# Shaping a minibinder against an anti-sigma factor antagonist

A lone tyrosine is the only aromatic residue in the binding site of this target, an anti-sigma factor antagonist from Chlorobiales. The binder, 73 residues long, meets the site with its first and third helices. All structures and binding effects described here are computed predictions, not experimental findings.

Target sequence: MHVKEHEESGIVVLKLKGDLLGGDDYQTFKDTLKKYISEGKKDFVIDLRKVTYINSSGIGMLVSGMTTVTNAEGTFKLANVEQNIHNVFTITNLISIFDVYETLEDALNAE

Starting binder: KLKNQPEYLEMLKDLKEFIYKWLGTESEELEELFERGYDIIMNSETEEEMDRKMLEVYKEMFKLAVELKREQQ

Each round mutates the current lead, initially the starting binder. Residues belong to the binder unless marked as the target's.

## Round 1: V66I

V66, in helix 3, only grazes target N93, S96 and I97. What is the call on V66I: keep, cut or indifferent?

Indifferent; predicted binding is flat, and the current lead stands. Isoleucine settles against those residues, but the closer fit apparently adds little.

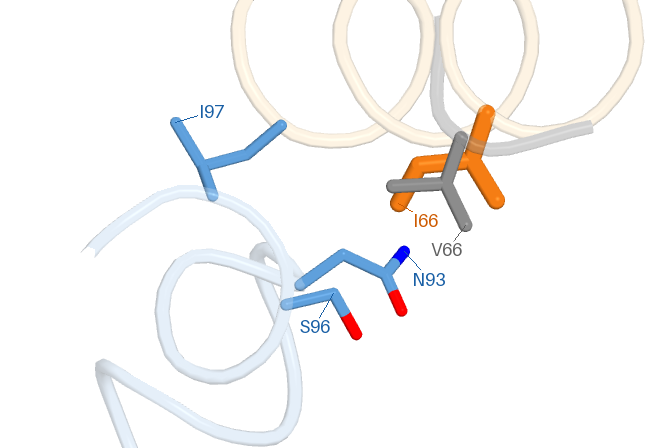
V66I beside target N93, S96 and I97, with the old side chain gray, the new one orange and target residues blue. The close-ups each come from a single predicted structure, whose polar contacts are dashed; a bond that most other predictions lack is treated as absent in the text.

## Round 2: K21R and F62Y

K21 in helix 1 hydrogen-bonds to target N71, while F62 in helix 3 rests against target T92, L94 and I97. Would ordering K21R with F62Y give a better binder?

No, a far worse one is predicted, and both are dropped. R21 bonds to target T70 and N71, while Y62 shifts to target N93 and S96, bonding to the latter. The hydroxyl may draw the ring off its hydrophobic patch, though neither mutation is tested alone.

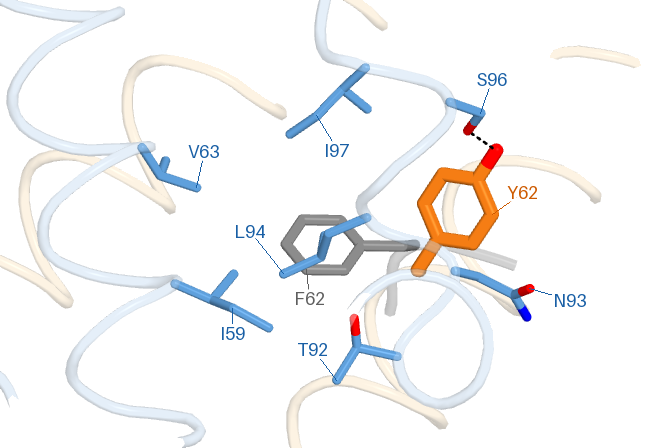
F62Y with target T92, N93, L94, S96 and I97.

## Round 3: K21L and V66Y

K21 bonds to target N71, and V66 skims target N93, S96 and I97. Is the variant with K21L and V66Y a stronger binder?

No, it is modelled as weaker and set aside. Leucine cannot make the hydrogen bond, and Y66 leans on target S96. Either the lost bond or the added bulk could be responsible.

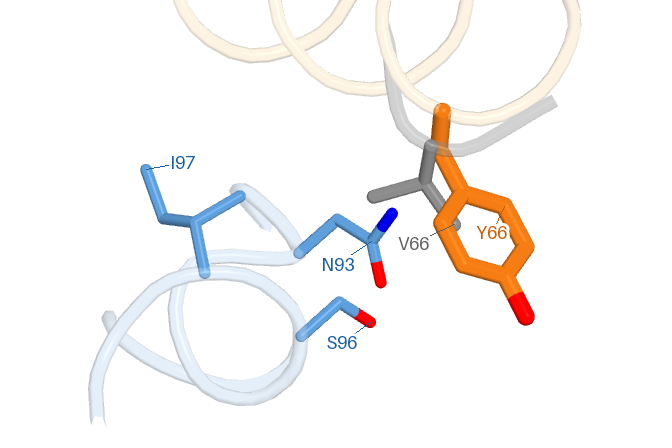
V66Y near target N93, S96 and I97.

## Round 4: Y58R

Y58, in helix 3, lies against target S56 and I59. Which better describes Y58R: stronger than the current lead, or weaker?

Much weaker in the prediction, so tyrosine stays. Arginine hydrogen-bonds to the side chain and backbone of target S56 but leaves target I59. The polar bonds probably cannot repay removing a ring and bringing a charge near a hydrophobic surface.

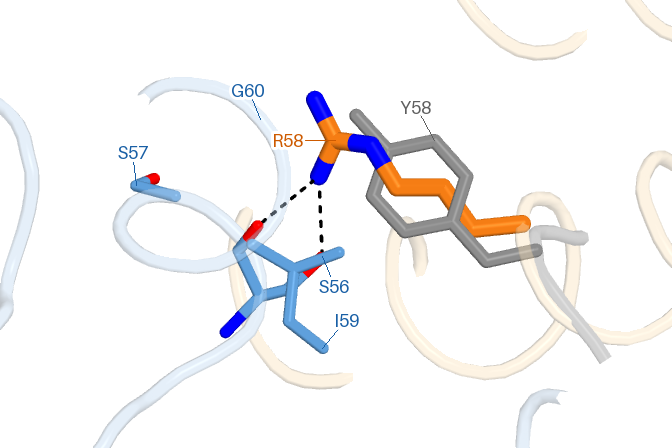
Y58R with target S56, S57, I59 and G60.

## Round 5: E10Q, M11Q and F62M

In helix 1, E10 hydrogen-bonds to target Y26 and forms a salt bridge with target K30, while M11 nestles against target Y26, G60 and M61. F62 covers target T92, L94 and I97. Do E10Q, M11Q and F62M strengthen the binder's hold?

No, computed binding weakens, and none is kept. Q10 loses the glutamate's bonds, Q11 turns to bond with target S57, and M62 touches target N93, L94 and I97. Loosening around target Y26 is a plausible cause, but the effects cannot be separated.

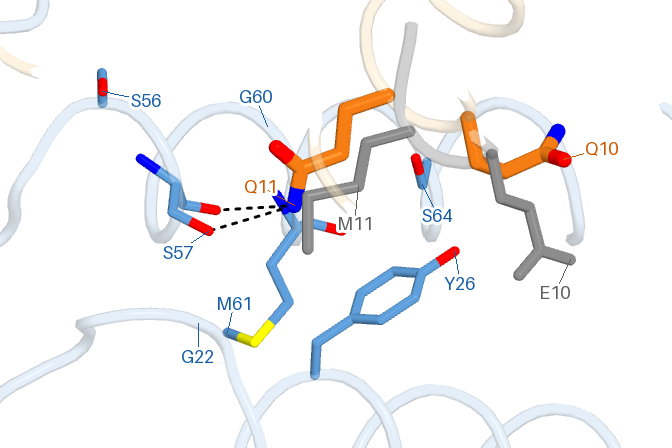
M11Q and E10Q with target Y26, S57, G60 and M61.

## Round 6: K59I

K59, in helix 3, lies along target I91 and T92. With K59I, is binding tightened or loosened?

Seemingly neither, as modelled, so lysine remains. Isoleucine meets the same residues, suggesting that lysine contributes through its hydrocarbon stem more than its charge.

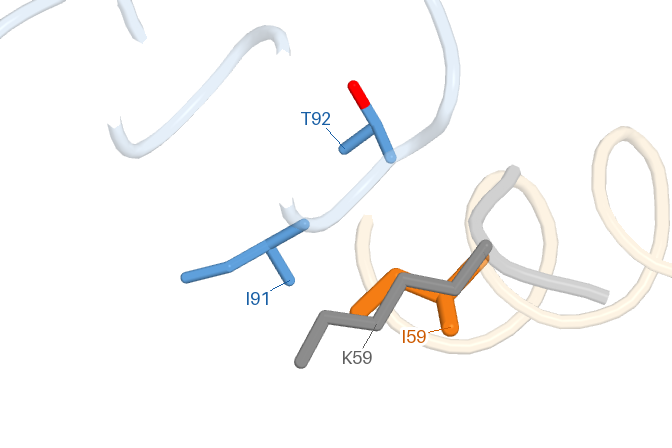
K59I beside target I91 and T92.

## Round 7: L15Y

L15, in helix 1, contacts target V63. Is L15Y one to keep, one to cut, or a matter of indifference?

Cut; predicted binding worsens sharply. Tyrosine reaches target V63 and L94, but W22, Y58 and F62 lose contact with target I97, I59 and T92, respectively. The larger ring probably wedges the surfaces apart.

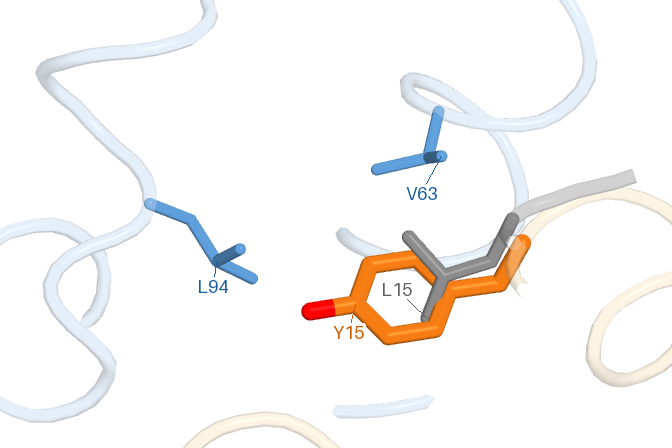
L15Y with target V63 and L94.

## Round 8: F62G

F62 sits against target T92, L94 and I97. Would ordering F62G improve on the current lead?

No, an equivalent binder is expected, and phenylalanine stays. Glycine hardly reaches the target, but Y58 picks up target T92 and L94, perhaps compensating for the missing ring.

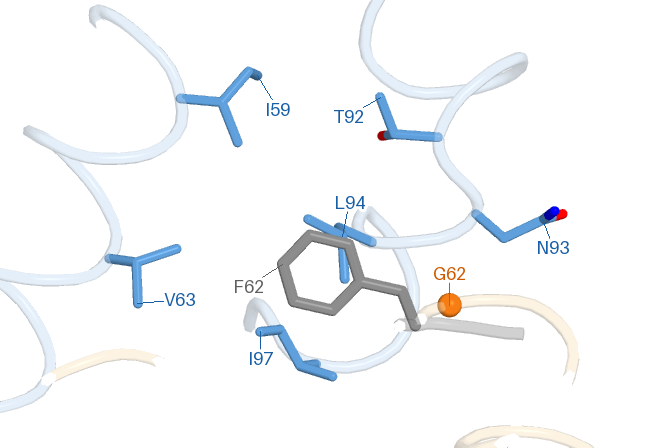
F62G near target T92, N93, L94 and I97.

## Round 9: D14S and K59Y

D14, in helix 1, forms a salt bridge with target K30 and hydrogen bonds with target S64 and T67. K59 touches target I91 and T92. Is the variant with D14S and K59Y a stronger binder?

No, it is predicted to be far weaker and is discarded. S14 retains the hydrogen bonds but loses the salt bridge, while Y59 extends to target N93. The cost could come from a smaller, uncharged residue at 14, a bulky ring at 59, or both.

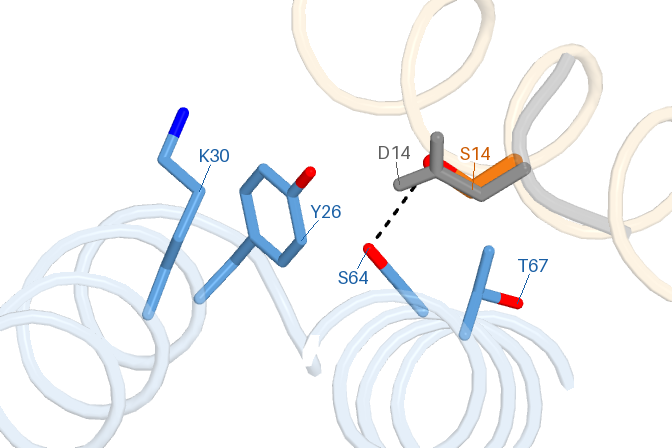
D14S with target K30, S64 and T67.

## Round 10: E10R

E10 bonds to target Y26 and pairs with target K30. Is E10R better described as stronger or weaker than the current lead?

Weaker, by prediction, so glutamate stays. Arginine merely brushes target Y26 and Q27. Losing the hold on that tyrosine while placing a positive charge near target K30 likely explains the decline.

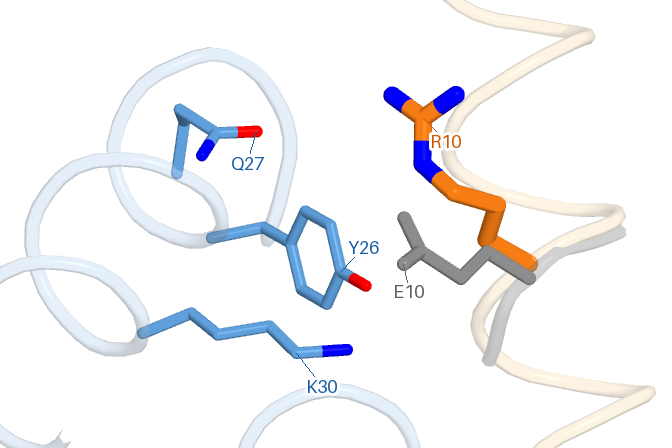
E10R beside target Y26, Q27 and K30.

## Round 11: E7Q and K63G

E7 in helix 1 rests on target Y26, and K63 in helix 3 scarcely reaches target N93. Do E7Q and K63G strengthen the binder's hold?

Yes, modelled binding strengthens, and this becomes the current lead. Q7 keeps target Y26 and hydrogen-bonds to the backbone of target G23, while G63 remains peripheral. An amide can donate a hydrogen bond where a carboxylate cannot, which may explain the gain, although K63G could contribute.

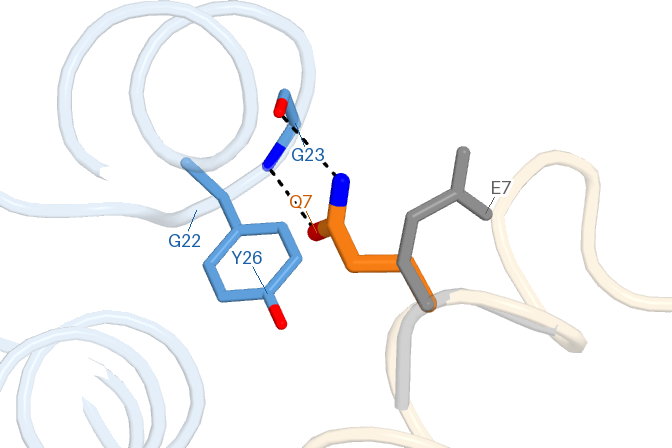
E7Q with target G22, G23 and Y26.

## Round 12: L55F

L55, in helix 3, makes only glancing contact with target S56, I59 and T92. With L55F, is binding tightened or loosened?

Tightened, by the look of the prediction, and L55F joins the current lead. Phenylalanine fits against target I59, V88 and T92, apparently filling a largely hydrophobic space that leucine leaves open.

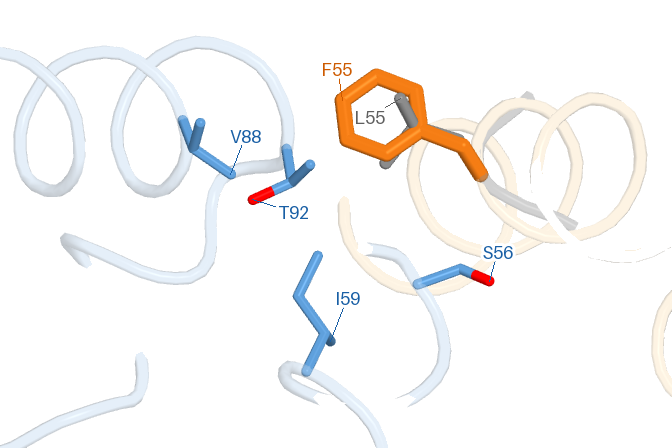
L55F among target S56, I59, V88 and T92.

## Round 13: E17Q, Y58F and F62I

E17, in helix 1, hydrogen-bonds to target N71. Y58 touches target S56 and I59, and F62 touches target L94 and I97. What is the call on E17Q, Y58F and F62I together: keep, cut or indifferent?

Cut; computed binding is far worse. Q17 and K21 both lose their bonds to target N71, F58 leaves target I59, and I62 adds target N93. Losses along both helices may add up, with no single mutation clearly to blame.

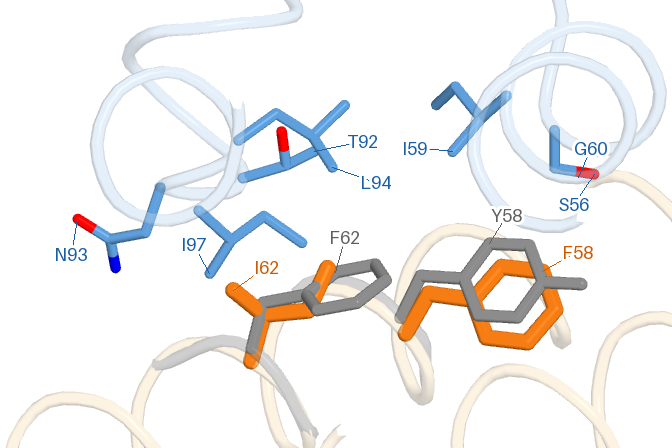
F62I and Y58F with target S56, I59, N93, L94 and I97.

## Round 14: D14Y and Y58H

D14 engages target K30, S64 and T67, while Y58 meets target S56 and I59. Would ordering D14Y with Y58H give a better binder?

No, an equivalent one is predicted, leaving the current lead unchanged. Y14 loses the salt bridge but stays against target S64 and T67, and H58 preserves the tyrosine's contacts. The salt bridge thus seems dispensable in this combination, and another ring appears workable at 58.

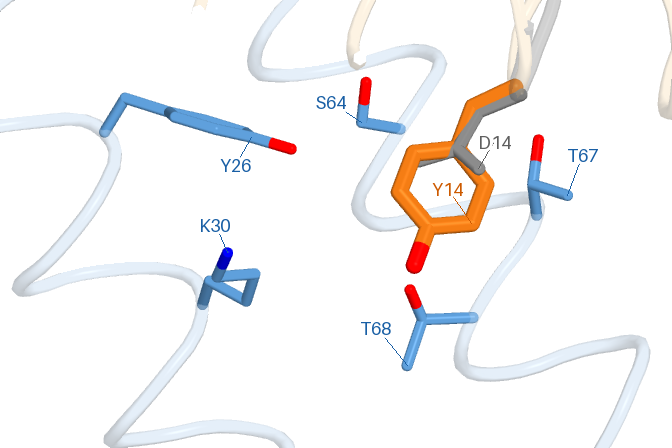
D14Y near target K30, S64 and T67.

## Round 15: M50S, D51Y and G63H

In helix 3, M50 grazes target S56 and S57, D51 touches target N55 and hydrogen-bonds to target S56, and G63 skims target T92 and N93. Is the variant with M50S, D51Y and G63H a stronger binder?

No, it is modelled as weaker and dropped. S50 stays marginal, H63 bonds to the backbone of target I91, and Y51 bonds to target S56 only through its own backbone. Losing the aspartate's bonds may outweigh the gains, though D51Y is not isolated.

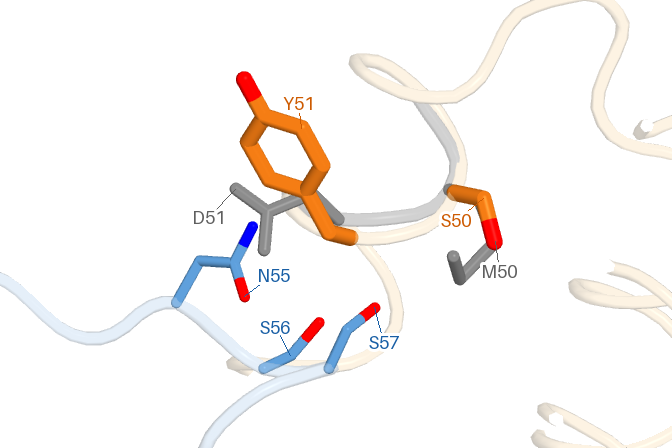
D51Y and M50S beside target N55, S56 and S57.

## Round 16: K1P, L15A and M50Q

K1, in the terminal loop, has no lasting target contact. L15 touches target V63, and M50 brushes target S56 and S57. Which better describes the variant with K1P, L15A and M50Q: stronger or weaker?

Stronger, as predicted, and it becomes the current lead. P1 stays clear of the target, and A15 and Q50 hardly reach it, so their own contacts do not explain the gain. Elsewhere, Y8 gains hydrogen bonds to target S56, while E10 loses its salt bridge. A smaller residue at 15 may let helix 1 settle differently, consistent with round 7, but the credit cannot be divided.

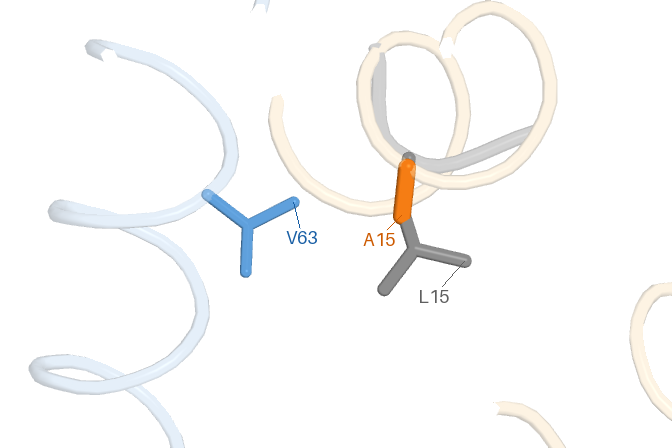
L15A opposite target V63.

## Round 17: Y8M, E17V and F18L

In helix 1, Y8 bonds to target S56 and touches target S57, E17 bonds to target N71, and F18 covers target M66, T67 and I97. Do Y8M, E17V and F18L strengthen the binder's hold?

No, predicted binding stays roughly where it was, and none is adopted. M8 keeps only target S57, V17 rests on target T67, and L18 loses target I97. The restored E10 salt bridge and a bond from K21 to the backbone of target T70 may offset the losses.

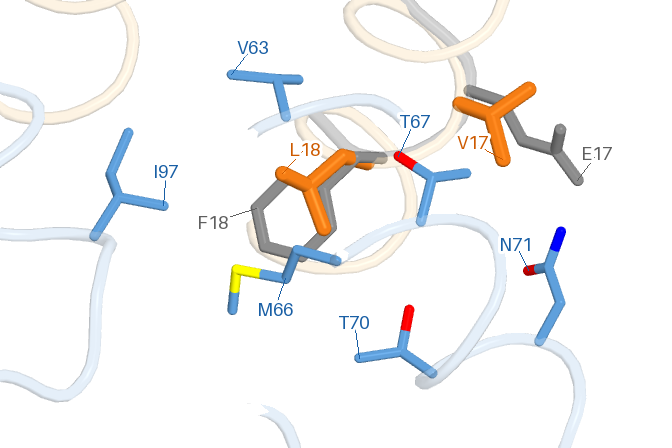
F18L and E17V with target M66, T67, N71 and I97.

## The final design

The best design comes from round 16 and carries K1P, E7Q, L15A, M50Q, L55F and K63G. It is predicted to bind far better than the starting binder.

Final sequence: PLKNQPQYLEMLKDAKEFIYKWLGTESEELEELFERGYDIIMNSETEEEQDRKMFEVYKEMFGLAVELKREQQ

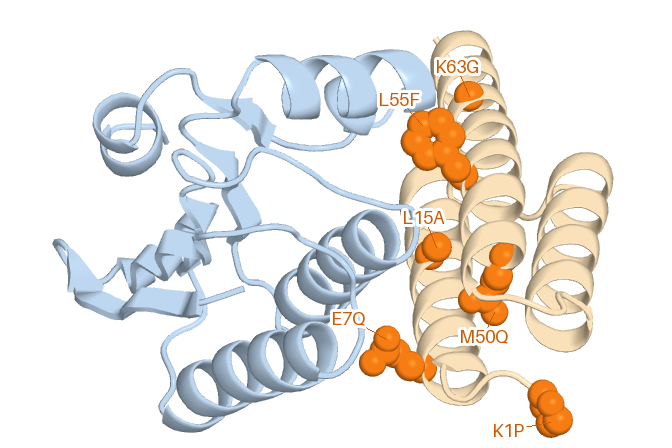
The final complex, with the target pale blue, the binder pale orange and side chains that differ from the start as orange spheres.

## What this target wants

On helix 3, the predictions most clearly favor phenylalanine at 55, reaching target I59, V88 and T92. They also favor a ring at 58 that stays against target I59 and, less certainly, aspartate at 51 to bond with target S56. Position 59 accepts lysine or isoleucine. F62 covers target L94 and I97, yet glycine serves about as well, and extra bulk at 66 brings no evident benefit.

On helix 1, the predictions favor glutamate at 10 beside target Y26. Evidence from combined mutations also points to glutamine at 7, a hydrophobic residue at 11 and a small one at 15. Y8, D14, E17, F18, K21 and W22 complete this face, although positions 8, 14, 17 and 18 tolerate some replacements.

The predictions argue against arginine at 10 or 58 and a large ring at 15. More broadly, they disfavor new contacts that come at the expense of the existing fit, and reward filling open hydrophobic space while the rest of the interface stays seated.